Refining a nanobody against a Bacillales thioesterase

The nanobody covered a patch of a Bacillales thioesterase formed mainly by a helix and the loop after it, a surface where acidic side chains lay beside hydrophobic ones. Every structure and binding outcome here was predicted by computation, and none was measured.

Target sequence: MFTKQINVRFSECDGLGHVNNTTYYVYMEEARVDLFSLFIPTLDLNEWNLIVASTRCDYLRQVTFAETITVYTWLSRIGSSSMMIEHALQNADGLWVARGQAVMISYDYKDQQATPITADVREILSKHMSAPDGVPDIR

Starting nanobody: EVQLVESGGGLVQPGRSLTLSCAASGFTVGTRLLGWYRQAPGKQRELVAAIFRERIYYADSVKGRFTISRDNAKNSIYLQMNSLRPEDTALYYCAAAPLSPGKNFYWGQGTQVTVSS

Co-folded model of the target and the binder:
Amino acid sequence: MFTKQINVRFSECDGLGHVNNTTYYVYMEEARVDLFSLFIPTLDLNEWNLIVASTRCDYLRQVTFAETITVYTWLSRIGSSSMMIEHALQNADGLWVARGQAVMISYDYKDQQATPITADVREILSKHMSAPDGVPDIR
Amino acid sequence: EVQLVESGGGLVQPGRSLTLSCAASGFTVGTRLLGWYRQAPGKQRELVAAIFRERIYYADSVKGRFTISRDNAKNSIYLQMNSLRPEDTALYYCAAAPLSPGKNFYWGQGTQVTVSS
């Protein structure tokens, strides 16, 4: 499981004072950066080998400016070339404010096809399959 | 709105040192995979050094001579290049990964390093 702390900025809120629905996807994107770096052991961008197939977010509670949000990220499934990434967003009071998912695929951009997740990468990813306690169900 | 601006290139003699700087805007350098790349005439752009969190990688050709570092307060990364050789002559670029796979990488304009006797 990965964790990332985000401080909500004024510019991320709409005219009602709440975080825009699209901004939750940005928070989840930022939380996935640690994960995708595991697929590139040399950190070389020329070896880029991932694509996002889908993302989703369920909005549970409104979030306002100056709140601190913790994003929890873990894997619920590791396939031969795909993985299901889970997100849960929690406020400072311990309440769940959003629940998300993303499907990522190990991908060869040159040949435009899925590639196997290597054994070394699979071993590392398997260490991040534990969810935080009390995570709400995806809808 | 992501921008990367390199500086510090120049003409130097073999064996000398240079420090390259890359100032980032539109994101916090501590949150992204960043690296230095170089392209010599007629060659492919190649990784020189990369940094993400506590992870650092160096190309074999520069290991022991070059050092990448990050300064979060200045939102910048640096490349200290020691014991420069003529084969280090290239246009040096700063680059950052996007937040999401499938989006464009971010590249600076490049800074020229020329090592010549």
């Amino acid at each position: 499981m990965f964790t990332k702390q985000i401080n909500v900025r004024f510019s991320e809120c709409d005219g009602l004072g709440h975080v825009n629905n699209t901004t939750y996807y940005v928070y989840m994107e930022e939380a996935r950066v640690d994960l995708f770096s595991l697929f590139i052991p040399t950190l070389d961008l020329n070896e880029w080998n991932l694509i996002v197939a889908s993302t989703r977010c369920d909005y549970l509670r409104q979030v306002t400016f100056a709140e601190t949000i913790t994003v929890y990220t873990w894997l619920s499934r590791i396939g031969s070339s795909s993985m299901m990434i889970e997100h849960a967003l929690q406020n400072a009071d311990g309440l769940w404010v959003a629940r998300g998912q993303a499907v990522m695929i190990s991908y060869d951009y040159k040949d435009q096809q899925a590639t196997p997740i290597t054994a070394d990468v699979r071993e590392i990813l398997s260490k991040h399959m534990s969810a935080p306690d009390g995570v709400p169900d995806i809808r | 709105e992501v921008q990367l601006v390199e500086s510090g290139g120049g003409l130097v003699q073999p064996g000398r040192s240079l420090t390259l700087s890359c100032a980032a805007s539109g994101f916090t350098v501590g949150t992204r995979l960043l690296g230095w790349y170089r392209q010599a005439p007629g060659k492919q752009r190649e990784l020189v050094a990369a940094i993400f969190r506590e992870r650092i990688y160096y190309a074999d050709s520069v290991k022991g001579r070059f050092t990448i570092s990050r300064d979060n307060a200045k939102n910048s990364i640096y490349l200290q290049m020691n014991s420069l050789r003529p084969e280090d002559t290239a246009l040096y670029y700063c680059a950052a990964a996007p937040l999401s796979p499938g989006k464009n990488f971010y590249w600076g304009q490049g800074t020229q390093v020329t090592v010549s006797s």

The target's helix presented Glu29, Glu30, Val33, Asp34, Phe36 and Ser37, and its loop included Thr42, Leu43, Asp44, Leu45 and Trp48. Numbering runs sequentially along each chain and follows no antibody scheme. Each step applied swaps to the parent sequence, the best design up to that point, and was judged against it.

The first step combined Y57K in CDR2 with L99P and P101S in CDR3, and gave a better predicted binder. Tyr57 had rested on target Thr42, whereas Lys57 lay against Leu43. Pro99 only grazed target Glu29, where leucine had met both Glu29 and Glu30, and Ser101 gave up the proline's hydrophobic contacts around target Trp48. Elsewhere, binder Arg32 gained a salt bridge to target Glu29 and binder Leu33 reached Trp48, which may have outweighed the losses. No single swap could be credited, and all three were kept.

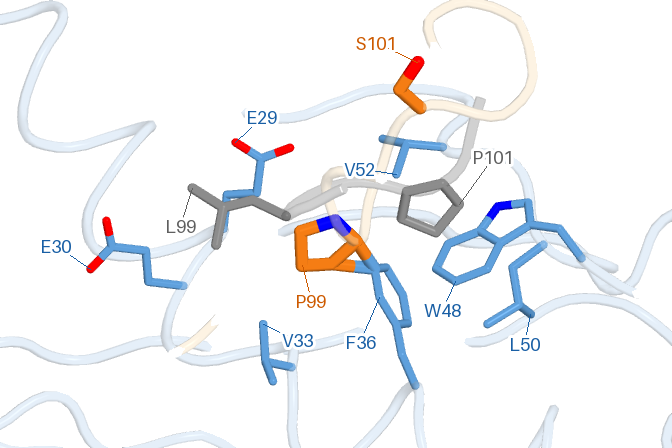
P101S and L99P near target Glu29, Glu30 and Trp48, with old side chains gray, new ones orange and target residues blue. Only one of the repeated predictions is pictured each time, with dashes for its possible hydrogen bonds; only those that persist from model to model count as bonds in the text.

Next, S101L in CDR3 ranked lower and was dropped. Leucine reached target Ile51 and Val52, where serine had held no lasting contact, but neighbouring binder Ser100 lost its hydrogen bond to target Glu29 and its packing on Glu29 and Val52. The added hydrophobic contact apparently did not repay that disturbance.

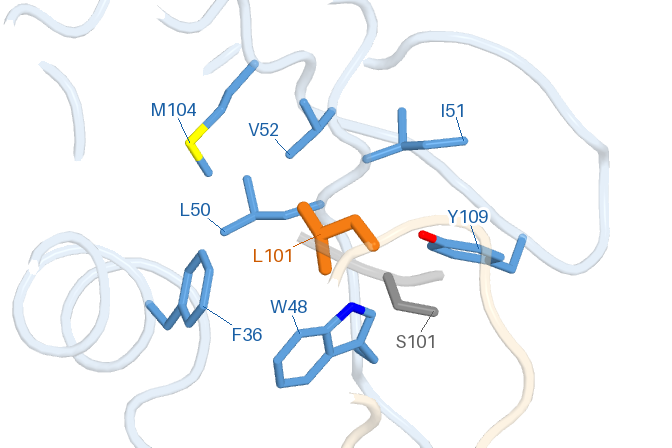
S101L beside target Ile51 and Val52.

Together, R32W in CDR1 and A50V and R55Y in CDR2 were predicted to be severely harmful, and the parent sequence stood. The variant could not be placed reliably, so its contacts were unknown. Tryptophan could not have kept the salt bridge to target Glu29, and the other swaps changed two residues that had leaned on target Leu43. Either effect might have contributed.

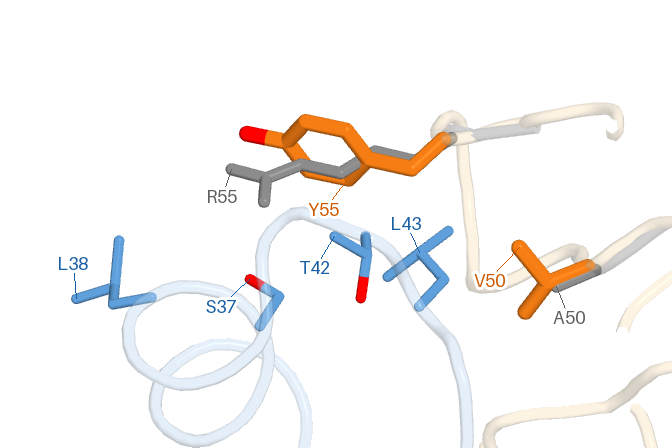
R55Y and A50V near target Ser37 and Leu43, with the variant laid onto the parent's pose.

The CDR3 swaps P98S, P99L and F105I were predicted to be neutral as a set. The prolines had scarcely met the target, whereas Ser98 hydrogen-bonded to its Glu29 and Leu99 settled against a patch including its Phe36, Trp48 and Leu50. Ile105 kept the phenylalanine's contacts with target Leu45 and Trp48, though binder Leu33 lost Trp48. A busier interface brought no clear advantage, and the swaps were left behind.

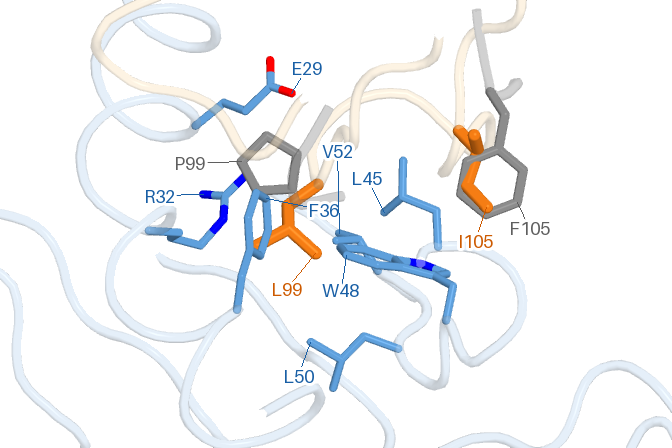
P99L and F105I among target Glu29, Phe36, Leu45 and Trp48.

With R53G in CDR2 and A97L in CDR3, the design ranked higher and became the parent sequence. Arg53 had formed a salt bridge with target Asp34 but also sat near the positive target Lys4. Glycine, which just brushed target Val33, plausibly relieved that repulsion, while binder Arg55 took over the bridge. Leu97 offered target Trp48 a larger hydrophobic partner than alanine had, and binder Tyr37 regained a hydrogen bond to target Asp44 lost in the first step. The two swaps' contributions could not be separated.

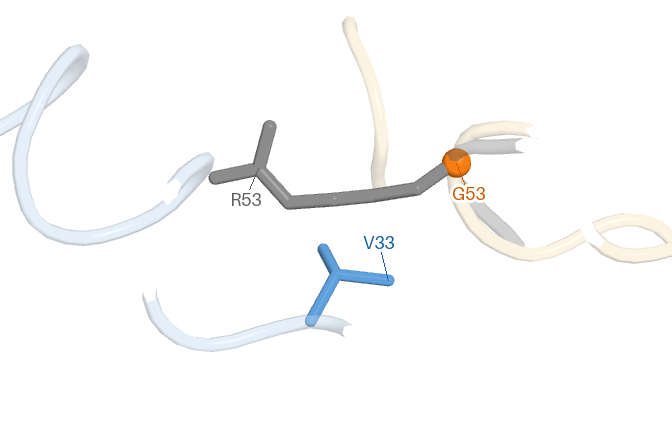
R53G beside target Val33, with the old binder laid onto the new pose.

On its own, T31L in CDR1 was predicted to be beneficial and was carried forward. Threonine had simply rested against target Glu30. Leucine kept that contact, added a backbone hydrogen bond to Glu30 and extended to target Lys4, suggesting that it seated CDR1 more snugly on the helix.

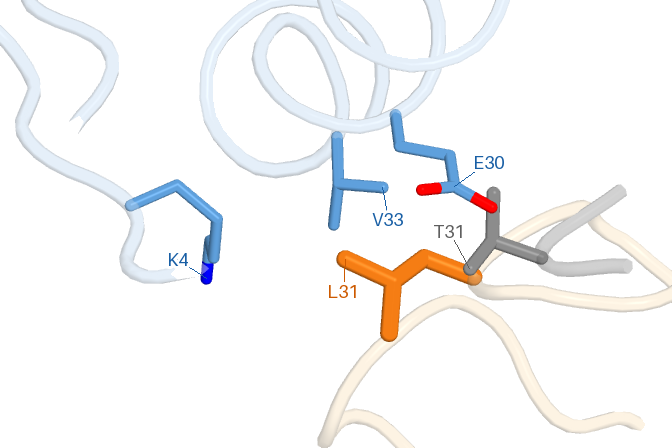
T31L with target Lys4, Glu30 and Val33.

The following step, L33F in CDR1 with G102W and K103M in CDR3, produced a poorer predicted binder and was discarded. Phe33 held target Leu43 and Leu45 but lost the leucine's contact with Trp48. Trp102 found no stable partner where glycine had skimmed target Tyr109. Met103, unlike the lysine, lay against target Ile51 and Tyr109, but this seemingly did not compensate.

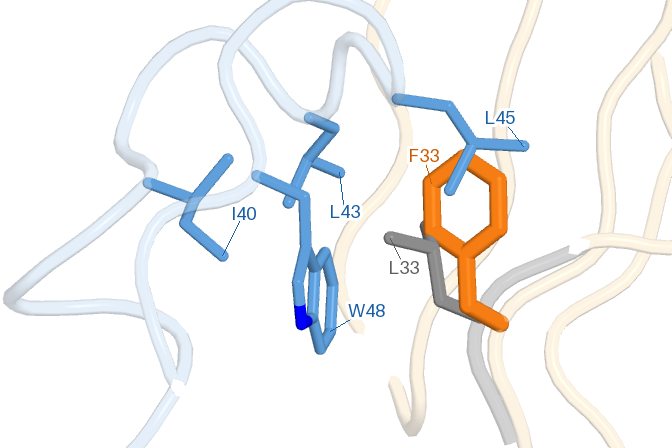
L33F among target Leu43, Leu45 and Trp48.

A95M, at the base of CDR3, ranked far lower and was not kept. Alanine had made only glancing contact with target Leu45, and the methionine variant had no dependable binding arrangement. There may have been too little room for a longer side chain.

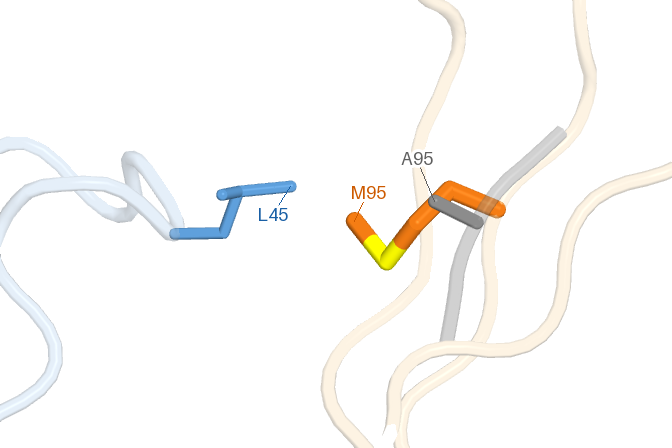
A95M next to target Leu45.

At the same position, A95Y was predicted to be strongly deleterious, again leaving the nanobody's placement uncertain. With both a flexible chain and an aromatic ring disfavored near target Leu45, size seemed the likeliest problem, whether at the interface or within the nanobody's fold. Ala95 stayed.

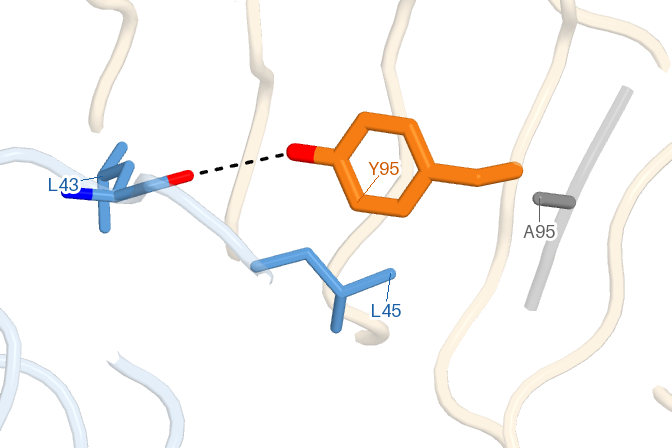
A95Y near target Leu43 and Leu45.

Pairing G30V with L33I in CDR1 was predicted to be harmful, so neither was retained. Val30 lost the glycine's faint contact with target Glu30. Ile33 kept target Leu43 but exchanged Leu45 and Trp48 for Val33 and Ser37 as the nanobody shifted. Binder Arg32 gained a salt bridge to Glu30, but the hydrogen bonds from binder Leu31 to Glu30 and binder Tyr37 to target Asp44 disappeared. Both new side chains branch close to the backbone, which may have suited this loop poorly.

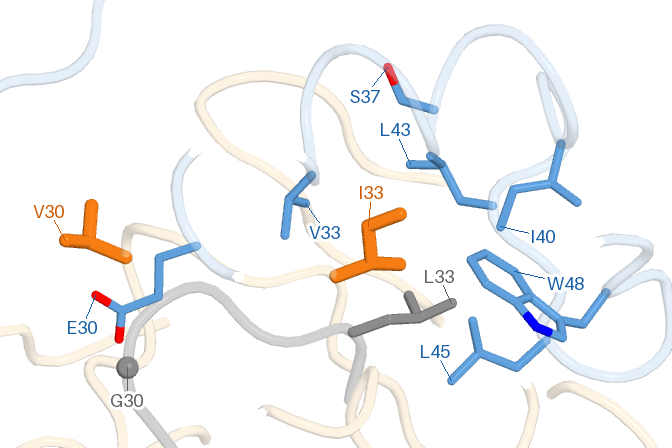
L33I and G30V with target Glu30, Val33, Ser37 and Leu43.

The CDR2 swaps F52L and R55H were jointly predicted to be helpful and entered the parent sequence. Leu52 covered target Val33, Phe36, Ser37 and Leu43 as phenylalanine had, giving up only Trp48. His55 replaced the arginine's salt bridge to target Asp34 with hydrogen bonds to Asp34 and Ser37. Binder Lys57 and Lys103 also picked up target Thr42 and Tyr109, respectively, so the more compact pair perhaps allowed a closer fit.

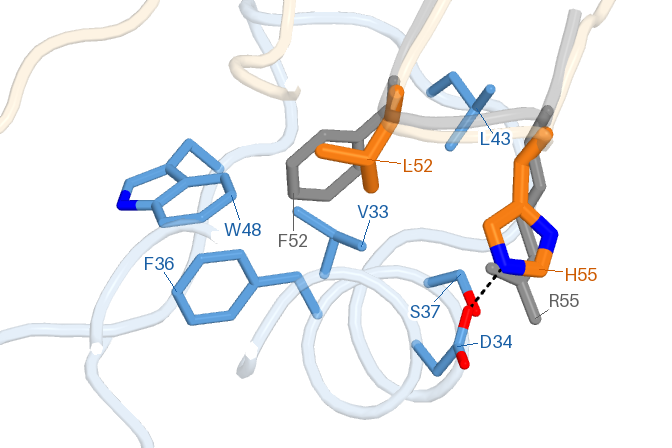
F52L and R55H against target Val33, Asp34, Phe36, Ser37 and Leu43.

Combining L33F with L52S made a much poorer predicted binder, which was set aside. No trustworthy model of the complex emerged. A small polar serine probably could not cover the largely hydrophobic patch between target Val33 and Leu43 as Leu52 had, although the ring at binder position 33 may have shared the blame.

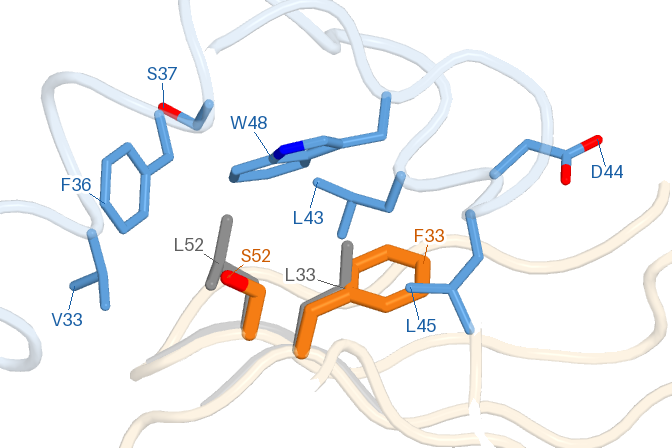
L52S and L33F near target Val33, Phe36, Leu43 and Trp48, with the variant laid onto the parent's pose.

When A95D and L97D were introduced in CDR3, the design ranked far lower and was rejected. Its position on the target was unresolved. The original residues had faced target Leu45 and Trp48, and burying negative charges against those hydrophobic groups, on an already acidic surface, would probably be costly.

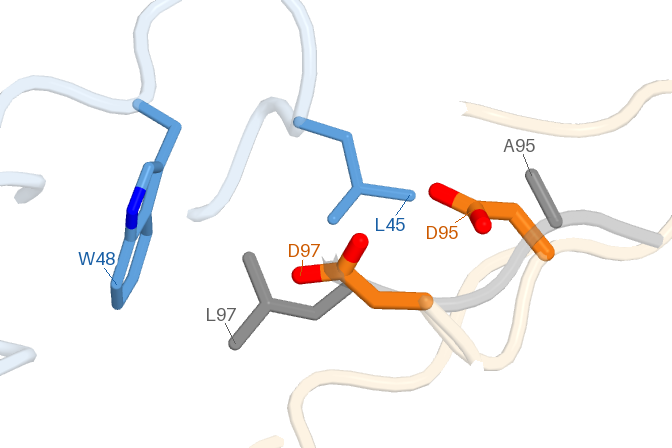
L97D and A95D by target Leu45 and Trp48, with the variant laid onto the parent's pose.

L31I with L52R was predicted to be highly deleterious, and both leucines stayed. The variant gave no reliable contacts to inspect. Arginine would have brought a long, charged chain to the patch around target Val33 and Phe36, while isoleucine might have disturbed the backbone hydrogen bond to target Glu30.

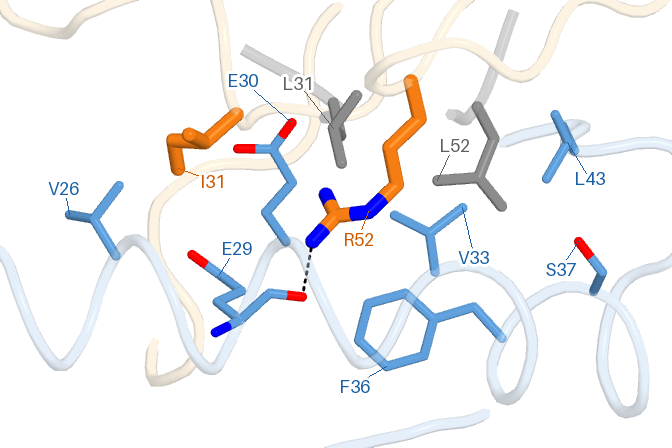
L52R and L31I with target Glu30, Val33, Phe36 and Leu43.

Taken together, L33F and F105L were predicted to be harmless, ranking about level with the parent sequence, which was retained. Phe33 kept target Leu43, Leu45 and Trp48 and added Ile40. Leu105 kept target Leu45 and added Asn46, while binder Lys57 lost Thr42. Phenylalanine could therefore fit at position 33, at least beside a smaller residue 105, so its earlier results may have depended on the accompanying swaps.

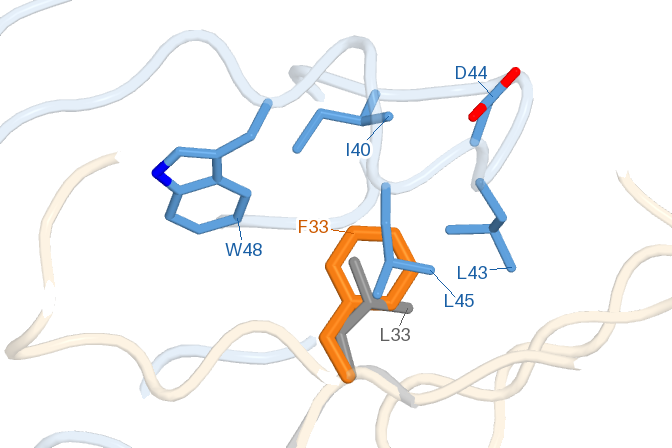
L33F with target Ile40, Leu43, Leu45 and Trp48.

A step joining L31I to K57L yielded a far poorer predicted binder and was not adopted. Leu57 touched target Thr42 and Leu43 just as lysine had. Ile31 still met target Glu30 but without the backbone hydrogen bond, and binder Thr28 parted from target Arg9. This hinted at an unsettled CDR1, though such modest changes did not fully explain so large a drop, and L31I was never tried alone.

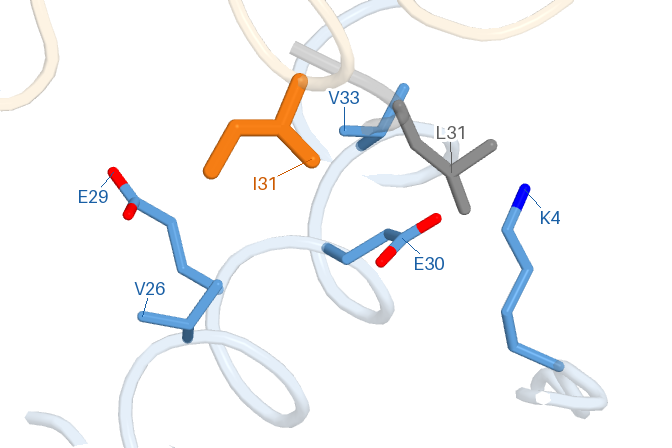
L31I near target Glu29, Glu30 and Val33.

The best design overall was the one reached with F52L and R55H, which also carried T31L, R53G, Y57K, A97L, L99P and P101S. It ranked far higher than the starting nanobody, and its interface was predicted with confidence.

Final nanobody: EVQLVESGGGLVQPGRSLTLSCAASGFTVGLRLLGWYRQAPGKQRELVAAILGEHIKYADSVKGRFTISRDNAKNSIYLQMNSLRPEDTALYYCAALPPSSGKNFYWGQGTQVTVSS

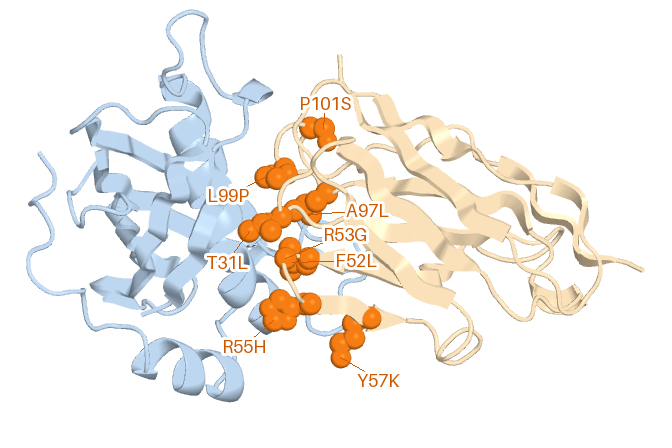
The whole final complex, with the target pale blue, the binder pale orange and side chains that differ from the start as orange spheres.

The predictions favored a binder with medium-sized hydrophobic side chains at its centre: Leu33 on target Leu43, Leu45 and Trp48, Leu52 between the target's helix and loop, and Leu97 on Trp48, supported by binder Ala50 and Phe105. Around them were polar links to the target's acidic residues, from Arg32 to Glu29, the Leu31 backbone to Glu30, His55 to Asp34 and framework Tyr37 to Asp44.

They also favored keeping binder position 95 small, and disfavored leucine at 101. Designs with a polar or charged residue at 52, aspartates at 95 and 97, or isoleucine at 31 or 33 ranked lower, although those swaps were only tried in combinations. Overall, preserving the hydrophobic centre and its surrounding hydrogen bonds appeared to serve predicted binding better than adding contacts from the tip of CDR3.